# Fitting a nanobody around arginines and tyrosines

An exposed arginine poses a chemical problem: its charged tip needs polar partners, while its flat face and long stem suit hydrophobic ones. This site on a Tat pathway signal sequence domain protein presents arginines beside tyrosines, across strands and loops. Every structure here is computed, and every change in binding is a prediction rather than a measurement.

Target: MRKSRLALSGAAAAGAIAISGLAAAPMASASAAASVTGSYAYYNSSTNVLTSRDTRVDGVSSVAQLRYVSNGTTYIATLTNSQGSGEQAQAQSSGLRGSVYVRACLNNRSAGTGVYGCSGWVATAA

Starting nanobody: QVQLQESGGGLVQAGGSLRLSCAVSGISSIPDFVYWYRQAPGKQRELVAIISSSGDTDYADSAKGRFTISRDNTKNTVYLQMDNLKPEDTAVYYCNALLRGNDYWGQGTQVTVSS

This is the structural model for those sequences.
């Protein structure tokens, strides 16, 4: 089983700004899960590990995304699971601070769809 | 202390049936997903079936129409009913539970199908 480092690159989310009005509920430091049919995403806030797990036998890749803010800019890190049906991919983040959100998406790589079919964002902590 | 214990394997003639069980202990929560895998000697482990906490199921092509995955939430146990068994179903069968981003594996149960 392979674990990759989750890079703090912001290429996918540069220019998205929506910070005002997020009342930081003082949620306990809570790991969080998100899912859609065929994709499960989990962020463990204690270990900083993002997991993407395939939950269907359909050849469509599961995707996990992590949304965070760095230097006032919102970034989305994307972990695409290319390990096959029933398998998972993991990546560890570092240096994240403040509010973090996770969601599950799909990517039918053989059909060239890119990331689609995402769940809503679920709040978690860095 | 989460533990998975498979049971129900054994020797059966082709055309026969077996029911495997995967008992999950050490937690009160229902796993998010439970998977059945199998591995024959010298082969890669392959996915057989998936069941979600809500009871949604999916199957590999090799299992469709012959195998049924199910769960009993009162016992925190997942089953694999295997019908019309063939010699190529001979393998060690493993259950795998996904719970809050962690996966847990059982030790496996041997299924042997004689021709």

Numbering runs sequentially along each chain, without an antibody scheme. Mutations always belong to the binder, and each round is compared with the parent sequence, the best design so far.

## The CDR loops and target Arg53 to Val57

Round 1 introduces D32N, Y35N and D103V, which the calculation strongly disfavors. No reliable pose emerges. In the parent, CDR1 Asp32 hydrogen-bonds to target Tyr40, and Asp103 hardly engages the target. Binder Tyr35 lies against target Arg53 and Gly86, hydrogen-bonding to Arg53 and the Asp54 backbone. Asparagine is probably too short to do the same.

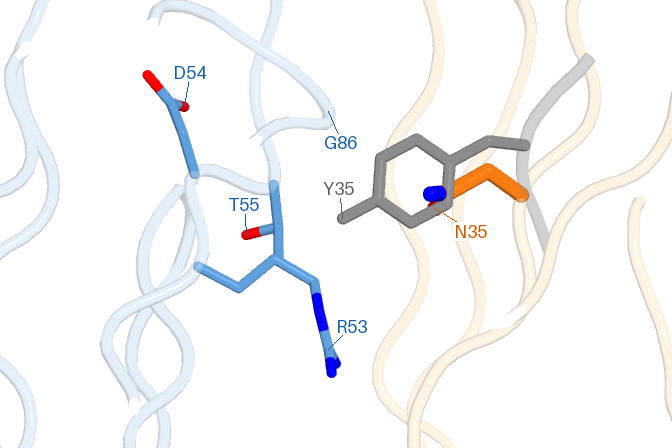
Y35N near target Arg53, Asp54, Thr55 and Gly86, with the old side chain gray, the new one orange and target residues blue. Each close-up shows one of several predicted models, with close polar atoms joined by dashes; the text follows the consensus of the predictions, so the two can differ.

In round 2, T57Y, Y59L and D103S are predicted to stabilize the complex, and all enter the parent sequence. The contacts do not explain why. Binder position 57 loses its backbone hydrogen bond to target Arg56, positions 59 and 103 remain peripheral, and binder Arg100 loses its backbone bond to target Tyr42.

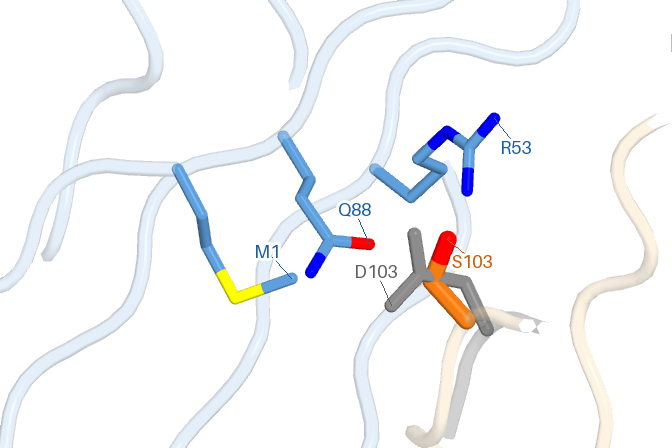
D103S near target Met1, Arg53 and Gln88.

Round 3 combines I50V, L59A and G101K and is predicted to destabilize the complex greatly, leaving no trustworthy pose. CDR2 Ile50 normally rests on target Thr55, Arg56 and Val57, a surface that valine may underfill. Binder Leu59 only grazes Val57, but Gly101 makes a backbone hydrogen bond to target Tyr40 that may depend on glycine's flexibility.

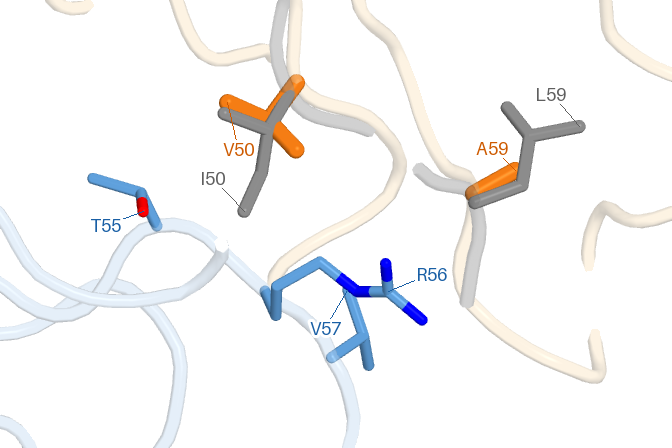
I50V and L59A laid onto the parent's pose, near target Thr55, Arg56 and Val57.

F33T, N96E and R100G, in round 4, are heavily disfavored, and the pose is uncertain. The parent sets Phe33 against target Tyr40 and Thr55, and Arg100 against target Tyr42; both replacements shed packing surface. Glutamate might seem a natural partner for target Arg53, but could overreach where binder Asn96 already hydrogen-bonds to it.

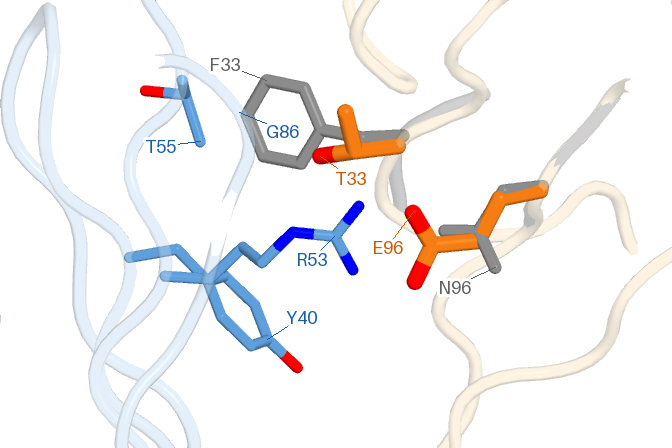
F33T and N96E laid onto the parent's pose, near target Tyr40, Arg53, Thr55 and Gly86.

Round 5 pairs F33N with N96M, for a large predicted destabilization. Again the binder cannot be placed reliably, this time with Arg100 intact. Losing the ring at 33 or the short amide at 96 could each be responsible.

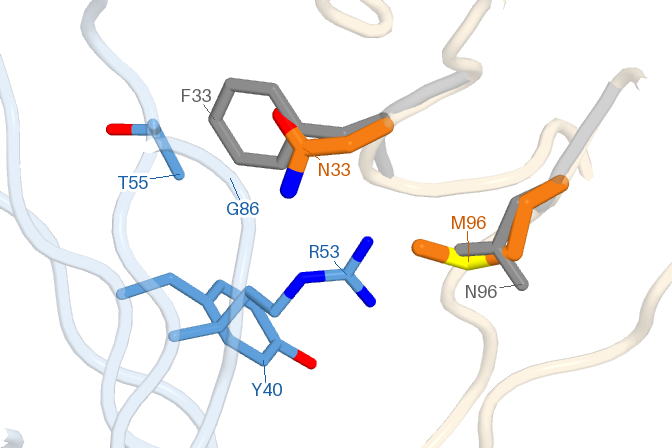
F33N and N96M laid onto the parent's pose, near target Tyr40, Arg53, Thr55 and Gly86.

The calculation strongly disfavors round 6, made up of F33T, Y35A and D58I. The binder shifts to another pose: Thr33 hydrogen-bonds to target Arg53, Ala35 scarcely reaches it, and Ile58 meets target Tyr40. In the parent, binder Asp58 lies against target Arg56 and Val57, forming a salt bridge with the former and a hydrogen bond to the latter's backbone. Isoleucine can supply neither bond.

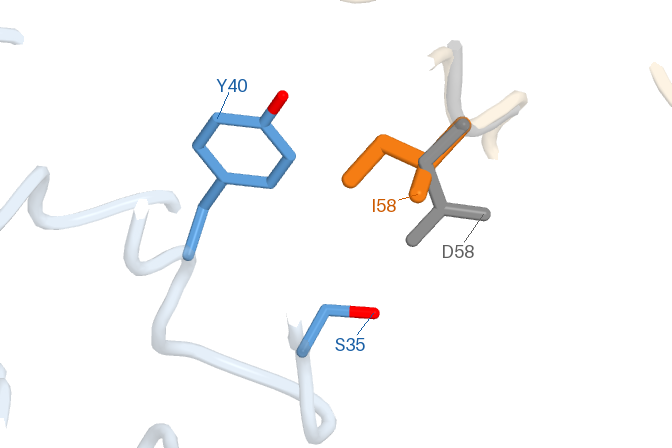
D58I near target Ser35 and Tyr40, with the old binder laid onto the new pose.

## CDR3 and the target's strands

Round 7, N102D with S103E, leaves predicted stability essentially unchanged, so the parent stays. Binder Glu103 gains a salt bridge to target Arg53, position 102 stays clear of the target, and the backbone bond to target Tyr40 passes from binder Gly101 to Arg100. An exposed ion pair may barely repay the cost of displacing water.

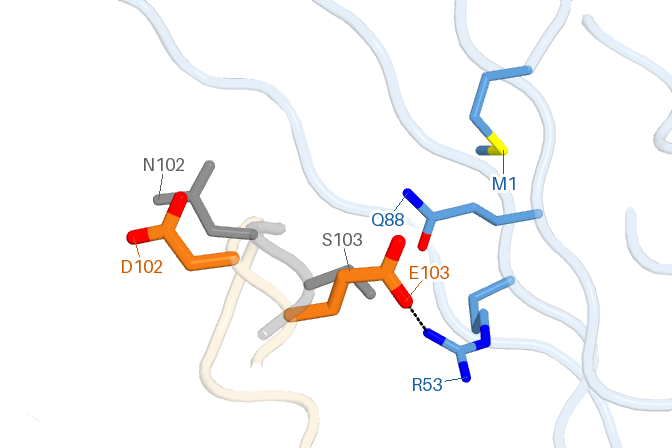
S103E and N102D near target Met1, Arg53 and Gln88.

L98F and N102D follow in round 8 and are favored by the calculation; both join the parent sequence. Binder Leu98 covered target Tyr40 and Arg53, whereas the broader Phe98 also reaches Thr51 and Gln88. Binder Gly101 trades its backbone bond to Tyr40 for one to target Gln90, and binder Tyr37 loses its bond to Arg53. Since Asp102 makes no lasting contact, the ring is the likelier contributor.

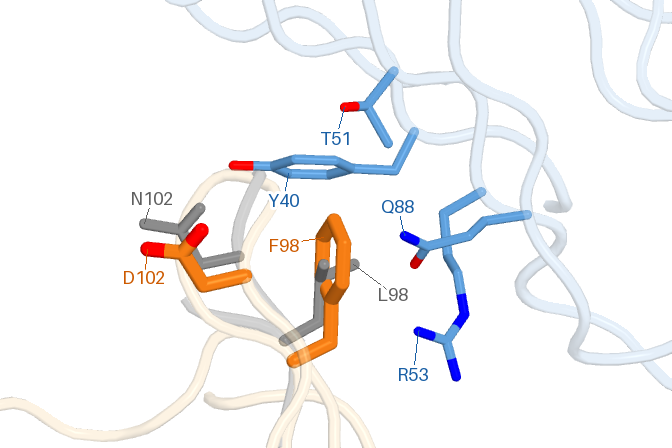
L98F and N102D near target Tyr40, Thr51, Arg53 and Gln88.

Round 9 tries L59Y and F98P, which are predicted to destabilize the complex severely. No dependable pose remains. Tyr59 merely restores a peripheral starting residue, so suspicion falls on proline, which removes the ring's broad contact and constrains the CDR3 backbone.

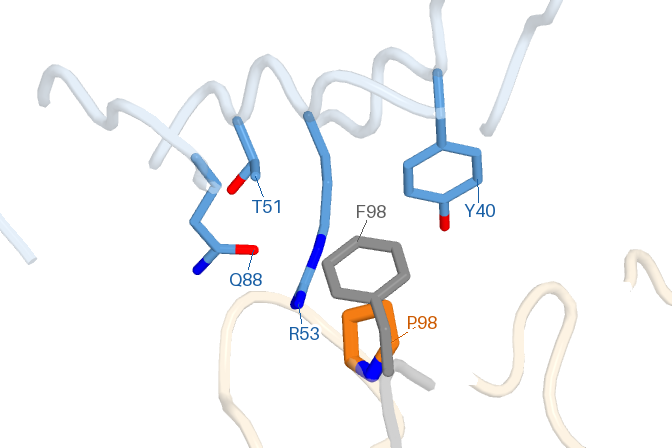
F98P near target Tyr40, Thr51, Arg53 and Gln88.

With Y35M and F98Y, round 10 is strongly disfavored and gives no clear pose. Methionine lacks the ring and hydroxyl that binder Tyr35 offers target Arg53. Tyr98 keeps a ring but adds a hydroxyl that may not fit, and the effects cannot be separated.

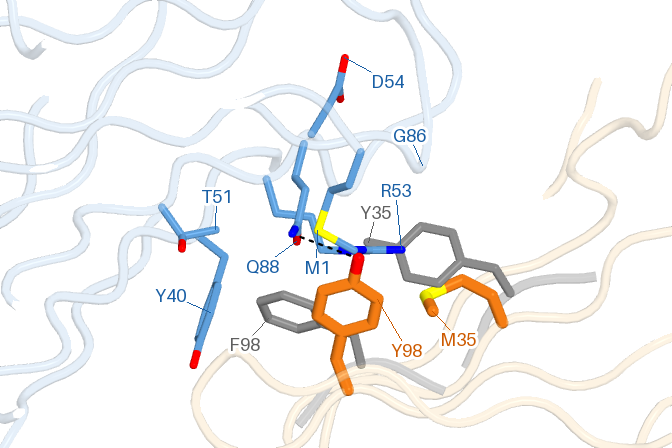
F98Y and Y35M near target Met1, Tyr40, Thr51, Arg53, Asp54, Gly86 and Gln88.

Round 11 brings N96I, F98M and G101I, and a large predicted loss of stability. The pose is unresolved, but isoleucine cannot reproduce Asn96's hydrogen bond to target Arg53, and methionine lacks Phe98's flat face. A branched residue at 101 may also distort the backbone that bonds to target Gln90.

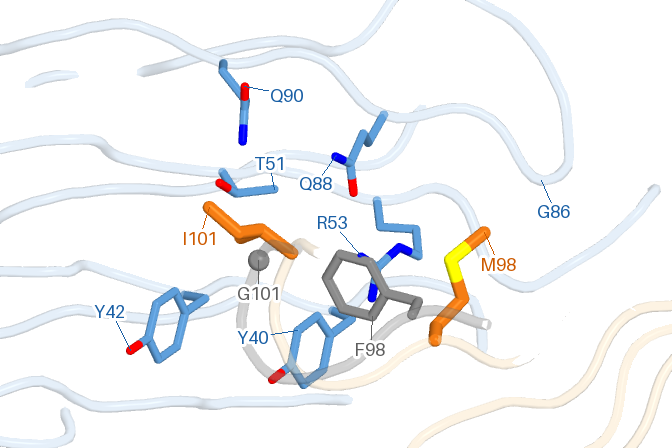
G101I and F98M near target Tyr40, Tyr42, Thr51, Arg53, Gly86, Gln88 and Gln90.

## Around target Tyr40, Tyr42 and Arg56

In round 12, D32T and R100K are predicted to stabilize the complex, and both are carried forward. Binder Thr32 nestles against target Tyr40 where Asp32 hydrogen-bonded, and Lys100 preserves arginine's packing against target Tyr42. Binder Gly101 adds a backbone bond to target Gln88. A less polar neighbor may suit Tyr40, though neither mutation is tested alone.

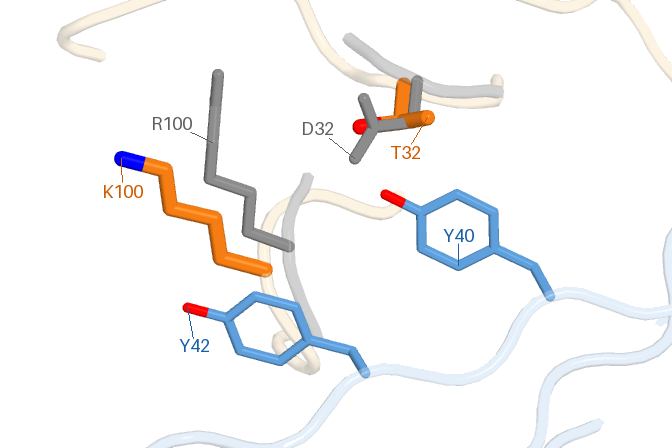
D32T and R100K near target Tyr40 and Tyr42.

F98L and S103Q make up round 13, which the calculation strongly disfavors. Binder Leu98 keeps target Tyr40 and Arg53 but gives up Thr51 and Gln88. Binder Gln103 now leans on Gln88, while Gly101 loses its bond there and Lys100 gains a backbone bond to Tyr40. These new contacts apparently fail to make up for the ring.

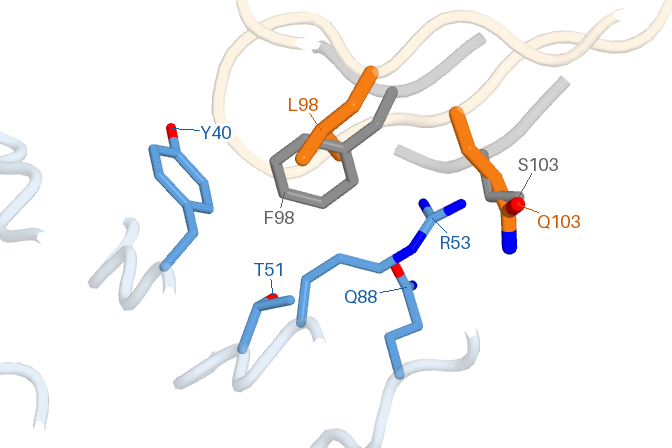
F98L and S103Q near target Tyr40, Thr51, Arg53 and Gln88.

Round 14 applies Y35F, D58F and S103T, predicted to be highly destabilizing. No credible pose is found. Binder position 103 is marginal, but phenylalanine removes the hydrogen-bonding hydroxyl at 35 and the carboxylate at 58 that pairs with target Arg56.

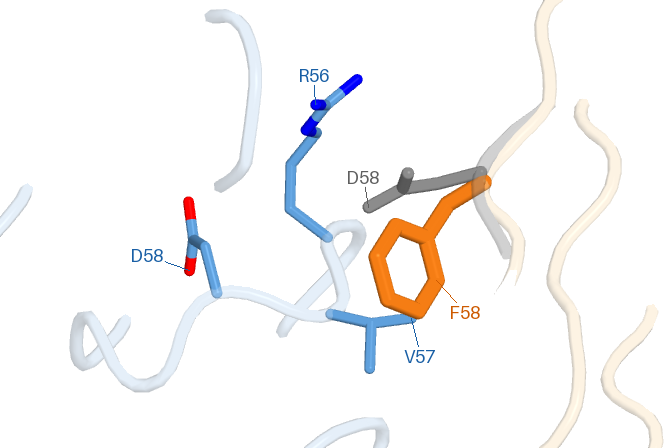
D58F laid onto the parent's pose, near target Arg56, Val57 and Asp58.

D58H, F98L and K100G, in round 15, are sharply disfavored, with the pose left in doubt. Histidine lacks the negative charge that suits target Arg56, leucine shrinks the contact at 98, and glycine leaves no side chain to lie against target Tyr42. Any of these could contribute.

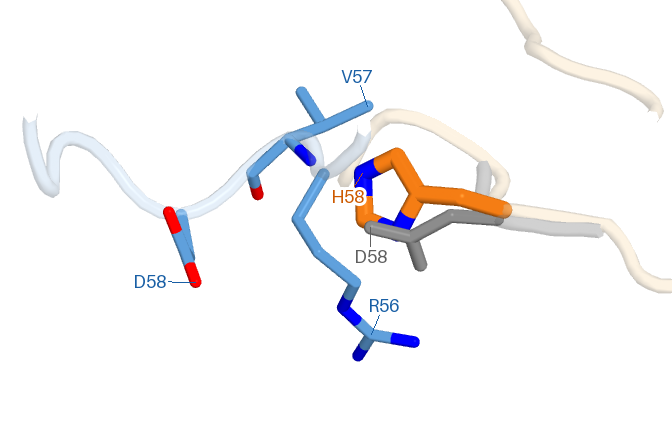
D58H laid onto the parent's pose, near target Arg56, Val57 and Asp58.

## What the site asks of a binder

The best design comes from round 12 and carries D32T, T57Y, Y59L, L98F, R100K, N102D and D103S. Its modelled interface is confident, and it is predicted to form a far more stable complex than the starting nanobody.

Final nanobody: QVQLQESGGGLVQAGGSLRLSCAVSGISSIPTFVYWYRQAPGKQRELVAIISSSGDYDLADSAKGRFTISRDNTKNTVYLQMDNLKPEDTAVYYCNAFLKGDSYWGQGTQVTVSS

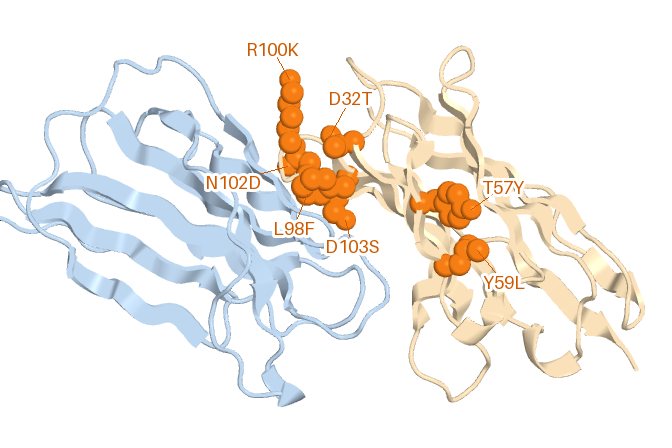
The final complex, with the target pale blue, the binder pale orange and side chains that differ from the start as orange spheres.

Because mutations always come in groups, preferences at single positions are inferences. The predictions favor surrounding target Arg53 with both rings and polar groups: binder Tyr35 and Phe98 for packing, and the Tyr35 hydroxyl and Asn96 amide for hydrogen bonds. Target Tyr40 suits the packing of binder Thr32, Phe33 and Phe98, while target Tyr42 accepts a long lysine or arginine at 100.

At the target's Thr55 to Val57 loop, the predictions favor hydrophobic binder Ile50 and acidic Asp58. Binder Gly101 offers its backbone to target Gln88 and Gln90, and the untested framework residues Tyr37 and Leu47 meet target Gly86 and Ser85, respectively.

The calculation disfavors designs that lose the ring at binder position 33 or 98, the hydroxyl at 35, the charge at 58 or the amide at 96, as well as those adding bulk at 101. Positions 57, 59, 102 and 103 appear more forgiving, but an extra salt bridge at the rim need not improve predicted binding.